# A nanobody against an L7Ae-like ribosomal protein

The target is the 50S ribosomal protein L7Ae-like protein of a Clostridia bacterium, or possibly one domain of it.

Target sequence: MLMHRLKDAEEKVVGYKQALKAIERGRAQLVFLADNAPENLRVSILEMCQNRGVAIVEVASMTDLGKACGIQVDASVAAILNPHHHNS

The binder is a nanobody of 125 residues, numbered sequentially along the chain and not by an antibody convention.

Starting sequence: QVQLQESGGGLVQAGGSLRLSCAASGRTVSRYDMGWFRQAPGKEREFVATIEKIFGDTYYTDSVKGRFTISRDNAKNTVYLQMNSLKPDDTAVYYCAASRIPTDSPDSERYYDYWGQGTQVTVSS

The predicted pose of the binder on its target:
């Protein structure tokens, strides 16, 4: 369902710093946050998403999130990006 | 999927400049974070620079800051590394690399999916 959107997304970022940057710069369409990610990271992401009106999807584990992103490591946060790009 | 080919290497005197090119084929460079790594004889391959596909932010290893500039030309499907004020310690094979998915670790080679064959840069005294 939503994890399929993440897997199929053409434009996504993986990682706490990348996700925060995307949210801060208005580029995050949907944020995926692992339930077992470190609490300080979770709090920061939740607060930023609330402040910017960005929807969050909770994911059971960092392993599941990493797999959905197509990487061979665990991921704490990922974001699908808005398709706002100039055609090149 | 994407194929990367470096060019522009050569012999240059210390203090000189050189511009490396990384031409991509098969896919556009706009789909990737693009990076440069280098490997000196007898050393591990090390991170030099990266440019993000989404935000355009650039990152450099400390030893090249202020001297090297990474840039991207989407129309020519090419990434460049402008190297100024070259030092003998910059002597290495330089590799272009591409990563499909932006991550927090642009300096880790394990996150780059595609690699070129490398181009030799030699800086003489």

The site on the target includes a strand carrying K12, V13 and V14, which leads through G15 into a helix running from Y16 to R25. Nearby lie R27, the strand residue L81, and the nonpolar loop residues I71 and V73. The nanobody's CDR2 loop mainly faces the helix, while CDR3 follows the strand to the helix's first turn and also reaches V73.

All structures and binding outcomes here are computer predictions, not measurements. Each mutant is made from the baseline, the best design so far, and is compared with it.

## CDR3 and CDR2 along the target helix

For binding to the target, T103→S is predicted to be inconsequential. This CDR3 threonine only grazes the target's V14 and Q18, and serine does the same. The replacement keeps the hydroxyl and removes a methyl group that seems to contribute little. The starting design remains the baseline.

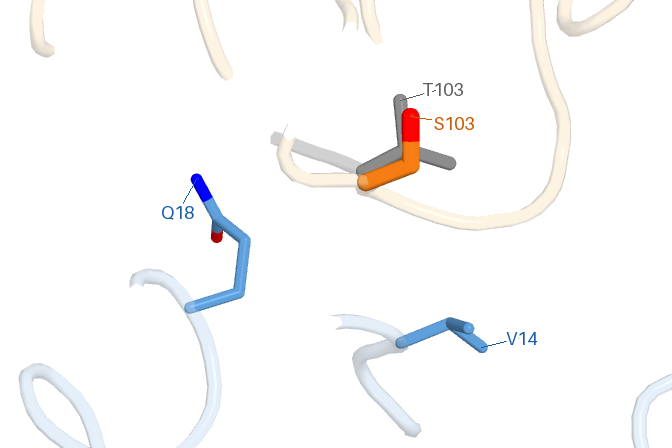
T103→S beside target V14 and Q18, with the old side chain in gray, the new one in orange and target residues in blue. Dashes in these pictures mark polar contacts in a single prediction; the discussion ignores those that don't recur across predictions.

The computed outcome for E52→D together with D104→Y is a large loss. In the baseline, E52 of CDR2 hydrogen-bonds to target Q18 and forms a salt bridge with K21. D104 of CDR3 lies against G15 and K17 and hydrogen-bonds to the backbone of Y16, K17 and Q18. The mutant has no reliable docked structure. A shorter acid at 52 may fall short of its partners, and tyrosine at 104 exchanges a compact carboxylate for a bulky ring, but the two effects cannot be separated.

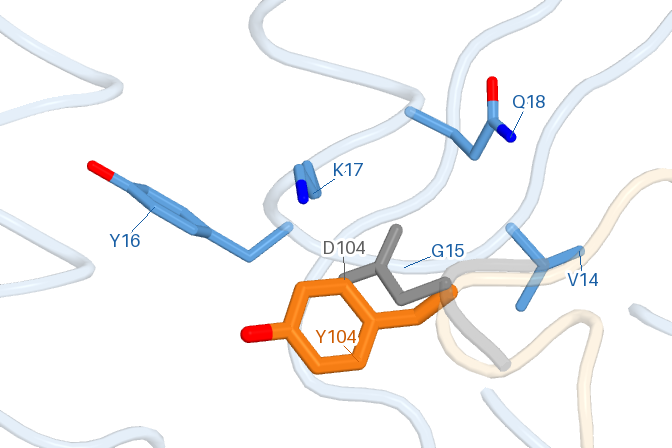
D104→Y near target residues V14 to Q18.

With F55→T, predicted binding weakens sharply. The CDR2 phenylalanine rests against target K21, A22, R25 and R27, and with threonine the complex cannot be modelled with confidence. Lysine and arginine have long hydrocarbon stems beneath their charged tips, so even a basic patch can seat an aromatic ring. Threonine is probably too small and polar to cover it.

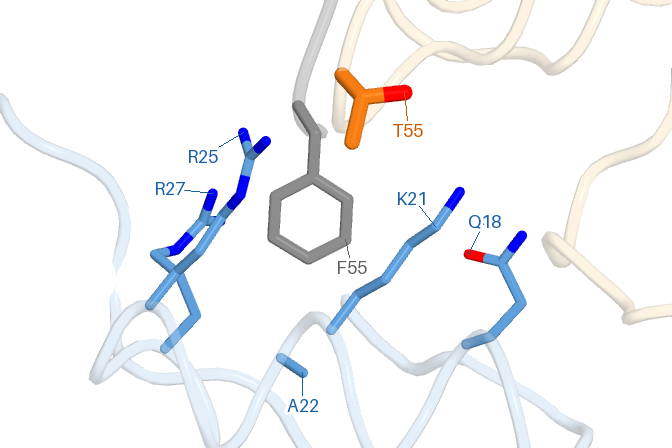
F55→T among target Q18, K21, A22, R25 and R27.

The likely effect of F55→N combined with R100→Q is that binding gets much weaker. Again no dependable binding arrangement emerges. R100 in CDR3 makes only a glancing contact with target G70, so suspicion falls on the missing ring at 55. That agrees with the threonine result, although this pair does not isolate asparagine.

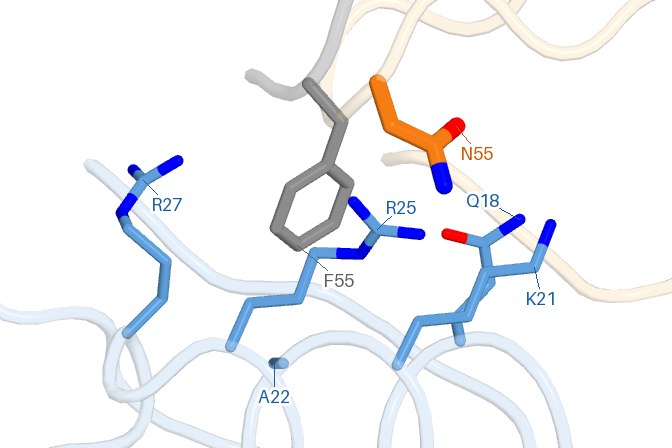
F55→N among target Q18, K21, A22, R25 and R27.

## CDR3 at the edge of the strand

In the model, P102→T is beneficial for binding. The CDR3 proline sits against target V13 and makes a backbone-to-backbone hydrogen bond with V14. Threonine keeps both contacts and also packs against Q18. Next door, the backbone of binder T103 gains a hydrogen bond to Q18, while I101 loses its contact with K12. Removing the proline ring and adding a hydroxyl may let the loop settle more closely against the helix. This mutant becomes the baseline.

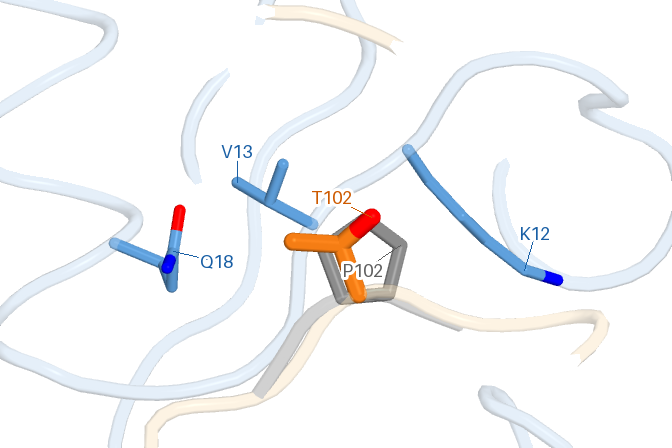
P102→T beside target K12, V13 and Q18.

Against that baseline, the predicted outcome for T102→V is a large loss. Valine has nearly the shape of threonine, with a methyl in place of the hydroxyl, and it preserves the contacts with target V13, V14 and Q18. However, the hydrogen bond from the binder's T103 backbone to Q18 disappears. Since proline also lacks that bond, release from the ring is apparently not enough. The hydroxyl may help to organize the loop.

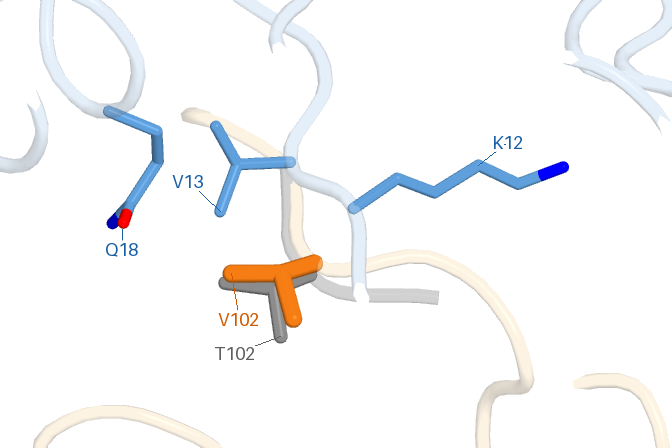
T102→V beside target K12, V13 and Q18.

With T103→A, modelled binding weakens. Alanine merely brushes target V14 and Q18, and the backbone hydrogen bond to Q18 is gone. A side chain can thus influence a bond it does not itself make, presumably by shaping the loop. Serine's earlier neutrality may reflect its hydroxyl, or the fact that the starting design had no such bond to lose.

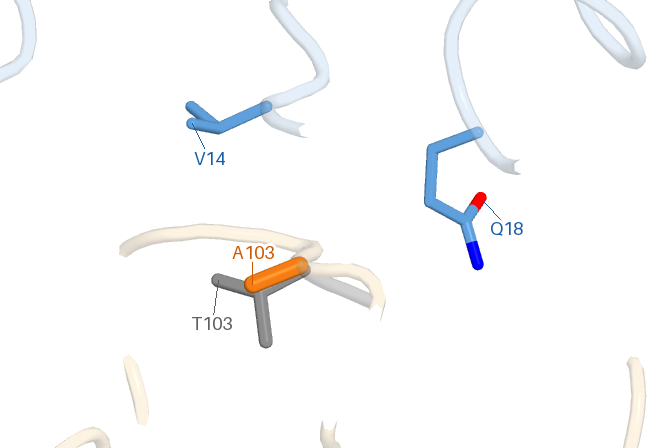
T103→A beside target V14 and Q18.

## Around the basic helix and its first turn

The expected effect of I54→Y with D104→T is that binding gets far weaker. I54 of CDR2 normally packs against target L81. D104 holds the first turn of the helix and, in this baseline, also pairs its backbone with that of V14. The mutant cannot be placed on the target with any certainty. Threonine lacks aspartate's charge and tyrosine may crowd L81, so either replacement could be responsible.

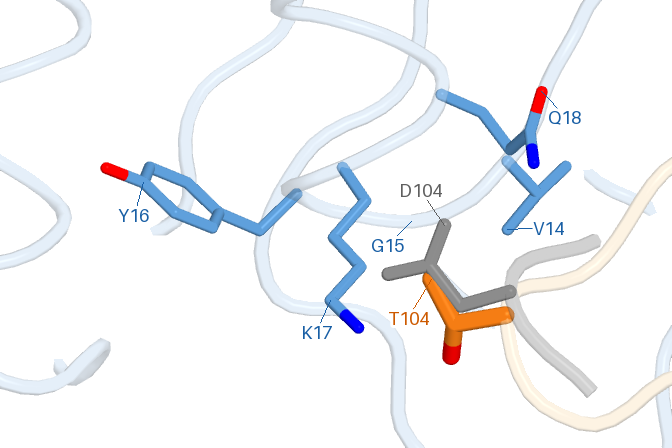
D104→T near target residues V14 to Q18.

For predicted binding, D57→L together with Y111→G is very harmful. D57 in CDR2 forms salt bridges with target K21 and R25, whereas leucine only leans against K21. Y111 in CDR3 covers I71 and V73, whereas glycine makes no lasting contact. The mutant gives up charge pairing on one side of the site and nonpolar packing on the other, and the share of each is unknown.

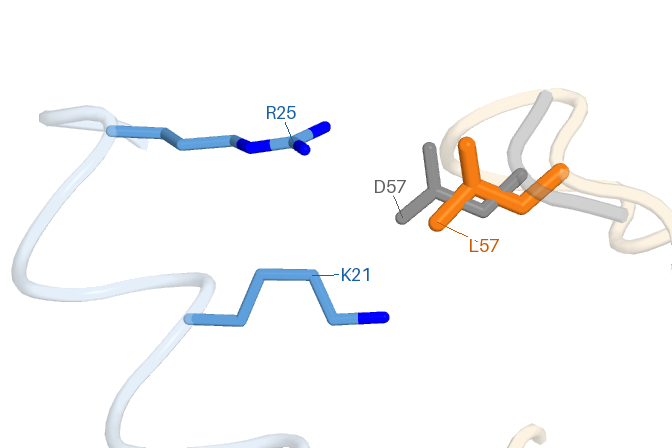
D57→L facing target K21 and R25.

The modelled outcome for T102→W is a heavy loss. Tryptophan retains the backbone hydrogen bond with target V14 but no longer packs against V13 or Q18. Binder I101 regains its contact with K12, and T103 loses its bond to Q18. The large ring seems unable to use the space that threonine occupies and, like valine and proline, offers no hydroxyl.

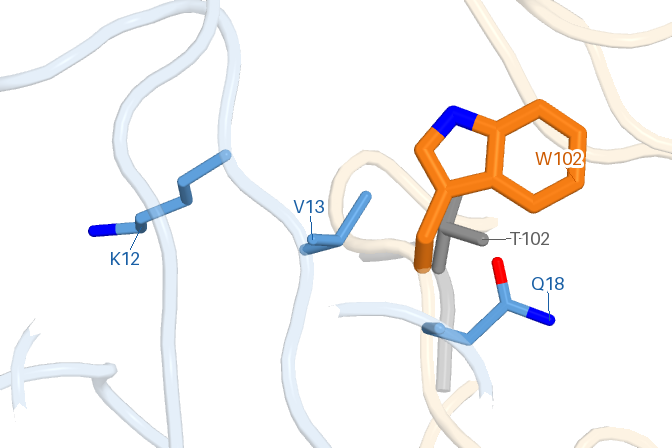
T102→W beside target K12, V13 and Q18.

With F55→G and I101→V, computed binding weakens greatly. Glycine removes the whole side chain from the K21, A22, R25 and R27 patch, while valine shortens a CDR3 residue that packs against target V14 and I71. No trustworthy complex results. The earlier result at 55 suggests that losing the ring could suffice, so little is learned about valine at 101.

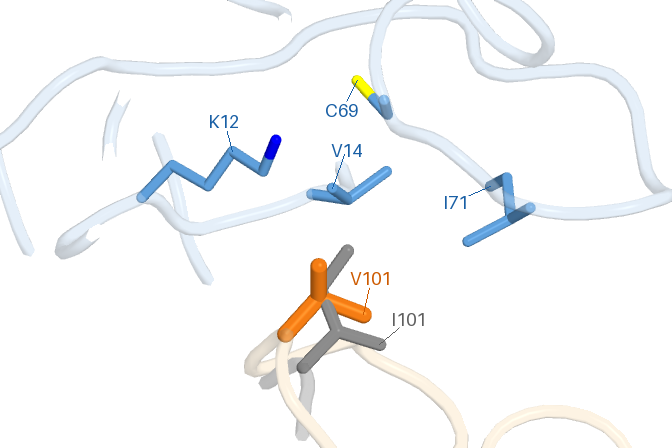
I101→V among target K12, V14, C69 and I71.

The likely effect of D104→R is that binding gets much weaker. The model finds no convincing way to dock this mutant, and here position 104 is changed alone. The first turn of a helix exposes backbone NH groups and carries a partial positive charge, which makes it a natural site for a carboxylate. Aspartate appears to cap target Y16, K17 and Q18 in this way. Arginine cannot accept those hydrogen bonds with its side chain, and it brings positive charge close to K17.

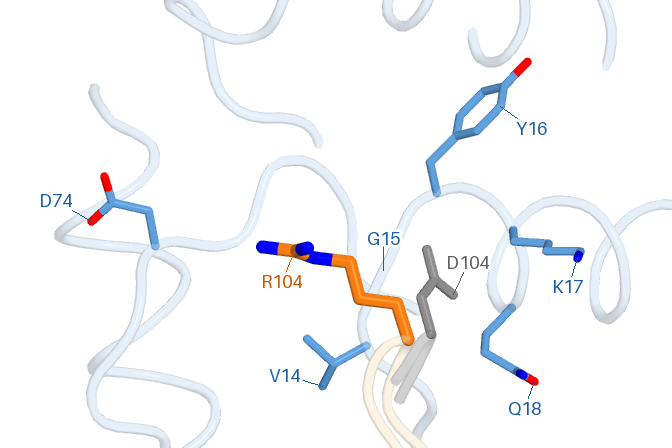
D104→R near target residues V14 to Q18 and D74.

D104→H together with Y111→F is predicted to be severely harmful to binding. The placement of this nanobody is also uncertain. Histidine can accept a hydrogen bond, but it is larger than aspartate and lacks the negative charge, so it is probably a poor helix cap. Phenylalanine retains the ring that meets target I71 and V73 in the baseline, and its own effect cannot be read from this pair.

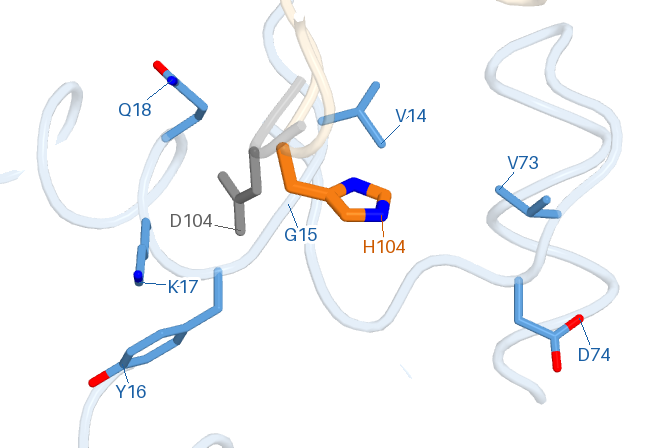
D104→H near target residues V14 to Q18, V73 and D74.

## CDR2 and the flanks of the site

The computed outcome for I54→T with Y59→W is a large loss. Threonine still touches target L81, although it offers less nonpolar surface. Y59 in CDR2 hydrogen-bonds to K21, while tryptophan, which has no hydroxyl, keeps no steady hold on the target. Over in CDR3, the T103 bond to Q18 also vanishes, suggesting that changes in one loop can disturb the seating of the other. Neither replacement can be blamed individually.

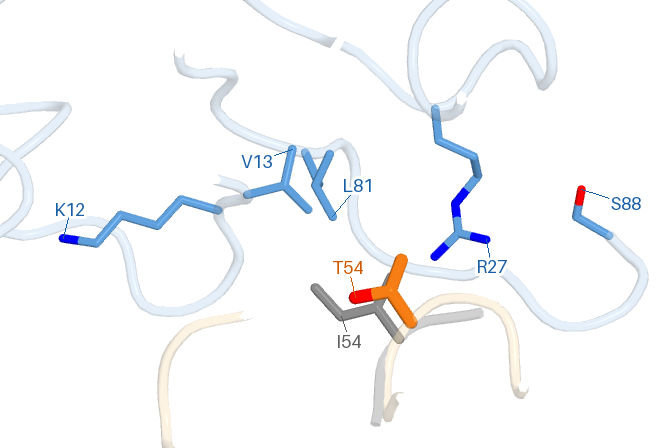
I54→T with target K12, V13, R27, L81 and S88.

With F55→T, now made in the baseline containing T102, predicted binding weakens steeply. As before, no credible complex forms once the ring is taken from target K21, A22, R25 and R27. The added CDR3 contacts apparently cannot compensate for it.

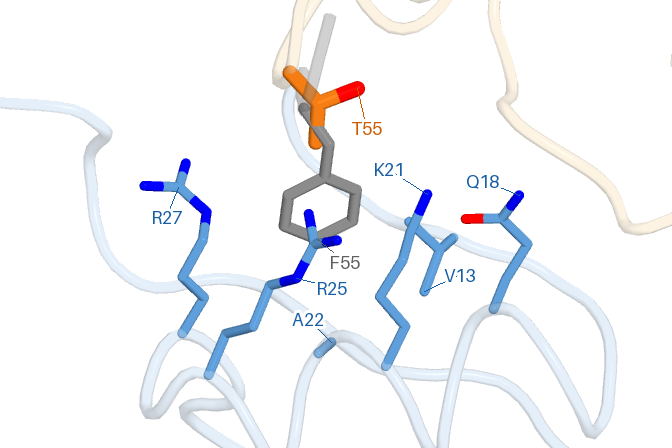
F55→T among target V13, Q18, K21, A22, R25 and R27.

The expected effect of I101→W with R110→V is that binding gets weaker. Isoleucine packs against target V14 and I71. Tryptophan leaves I71, spreads across L6, K12, V13, V14 and C69, and hydrogen-bonds to the C69 backbone. At 110 in CDR3, arginine skims V73 and valine skims Q72 and V73. These contacts do not explain the loss, and they show that touching more of the target need not improve a design.

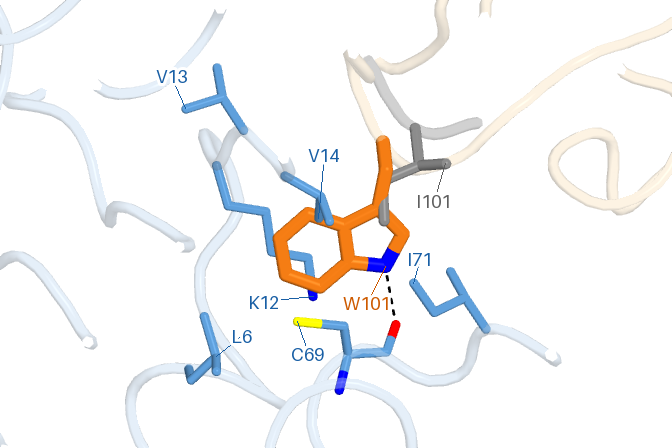
I101→W among target L6, K12, V13, V14, C69 and I71.

For modelled binding, I54→R is inconsequential. Arginine preserves the contact with target L81, forms a salt bridge with E11, and both packs against and hydrogen-bonds to H84. Meanwhile binder F55 gains L81 and loses R25. The new polar contacts may be offset by that exchange, or by the cost of ordering a flexible, hydrated side chain. The baseline keeps I54.

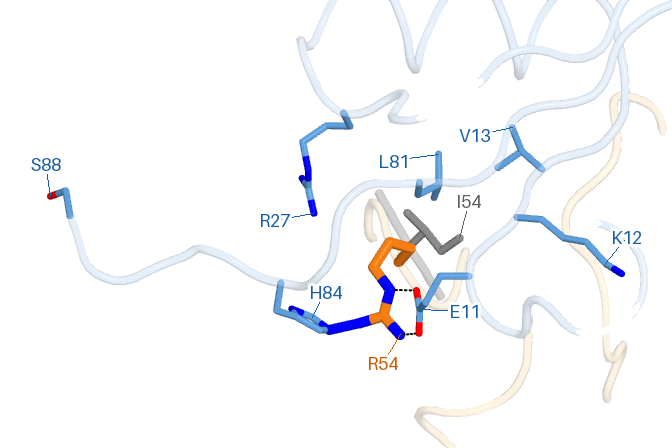
I54→R with target E11, K12, V13, R27, L81, H84 and S88.

The predicted outcome for R110→V together with Y111→F is a gain. Arginine's faint contact with target V73 gives way to a valine with no persistent contact, and phenylalanine covers I71 and V73 just as tyrosine does. The contacts therefore offer no clear explanation. Removing a positive charge near a basic site could help, as could a less polar ring on a nonpolar patch, but neither replacement is tested alone. Both are carried forward.

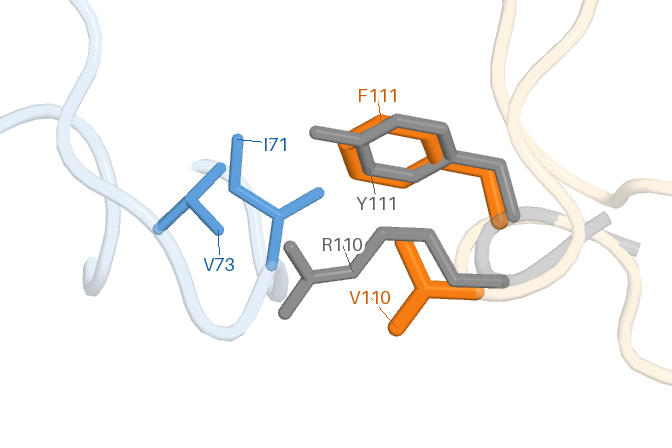
Y111→F and R110→V beside target I71 and V73.

## What the target asks of a binder

The best design combines P102→T, R110→V and Y111→F. It is predicted to bind far better than the starting nanobody, and its modelled interface is of moderate confidence.

Final sequence: QVQLQESGGGLVQAGGSLRLSCAASGRTVSRYDMGWFRQAPGKEREFVATIEKIFGDTYYTDSVKGRFTISRDNAKNTVYLQMNSLKPDDTAVYYCAASRITTDSPDSEVFYDYWGQGTQVTVSS

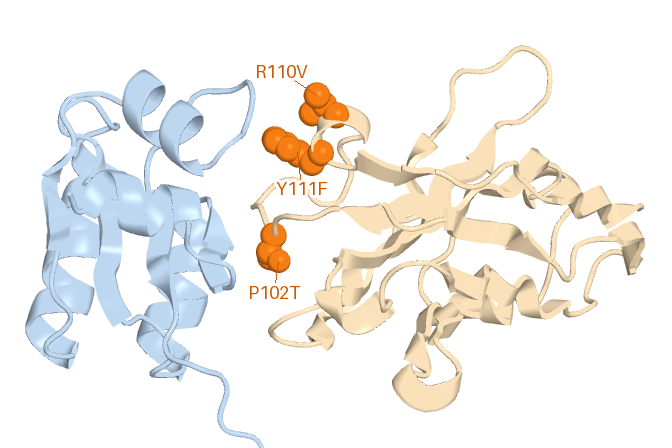
The whole final complex, with the target in pale blue, the binder in pale orange and side chains that differ from the start as orange spheres.

The predictions favor two anchors in the binder: phenylalanine at 55, lying on the target's K21, A22, R25 and R27, and aspartate at 104, capping the helix at Y16 to Q18. Every mutant that alters either loses its well-defined place on the target. Small or polar residues are to be avoided at 55, and bulky or uncapping ones at 104, where arginine is the clearest case.

Along the strand, the predictions favor threonine at 102 over proline, valine or tryptophan, and threonine at 103 over alanine. Together they support backbone hydrogen bonds to target V14 and Q18. Around target K21, the best design retains the acids E52 and D57 and the hydroxyl of Y59, although these are changed only in combinations.

At the flanks, position 54 accepts isoleucine or arginine against target L81, and I101 is retained against V14 and I71. The favored pairing near I71 and V73 is an uncharged valine at 110 with a nonpolar ring at 111. Throughout the site, adding bulk or extra contacts brings no predicted gain by itself, so the anchors and the close fit of the CDR3 backbone come first.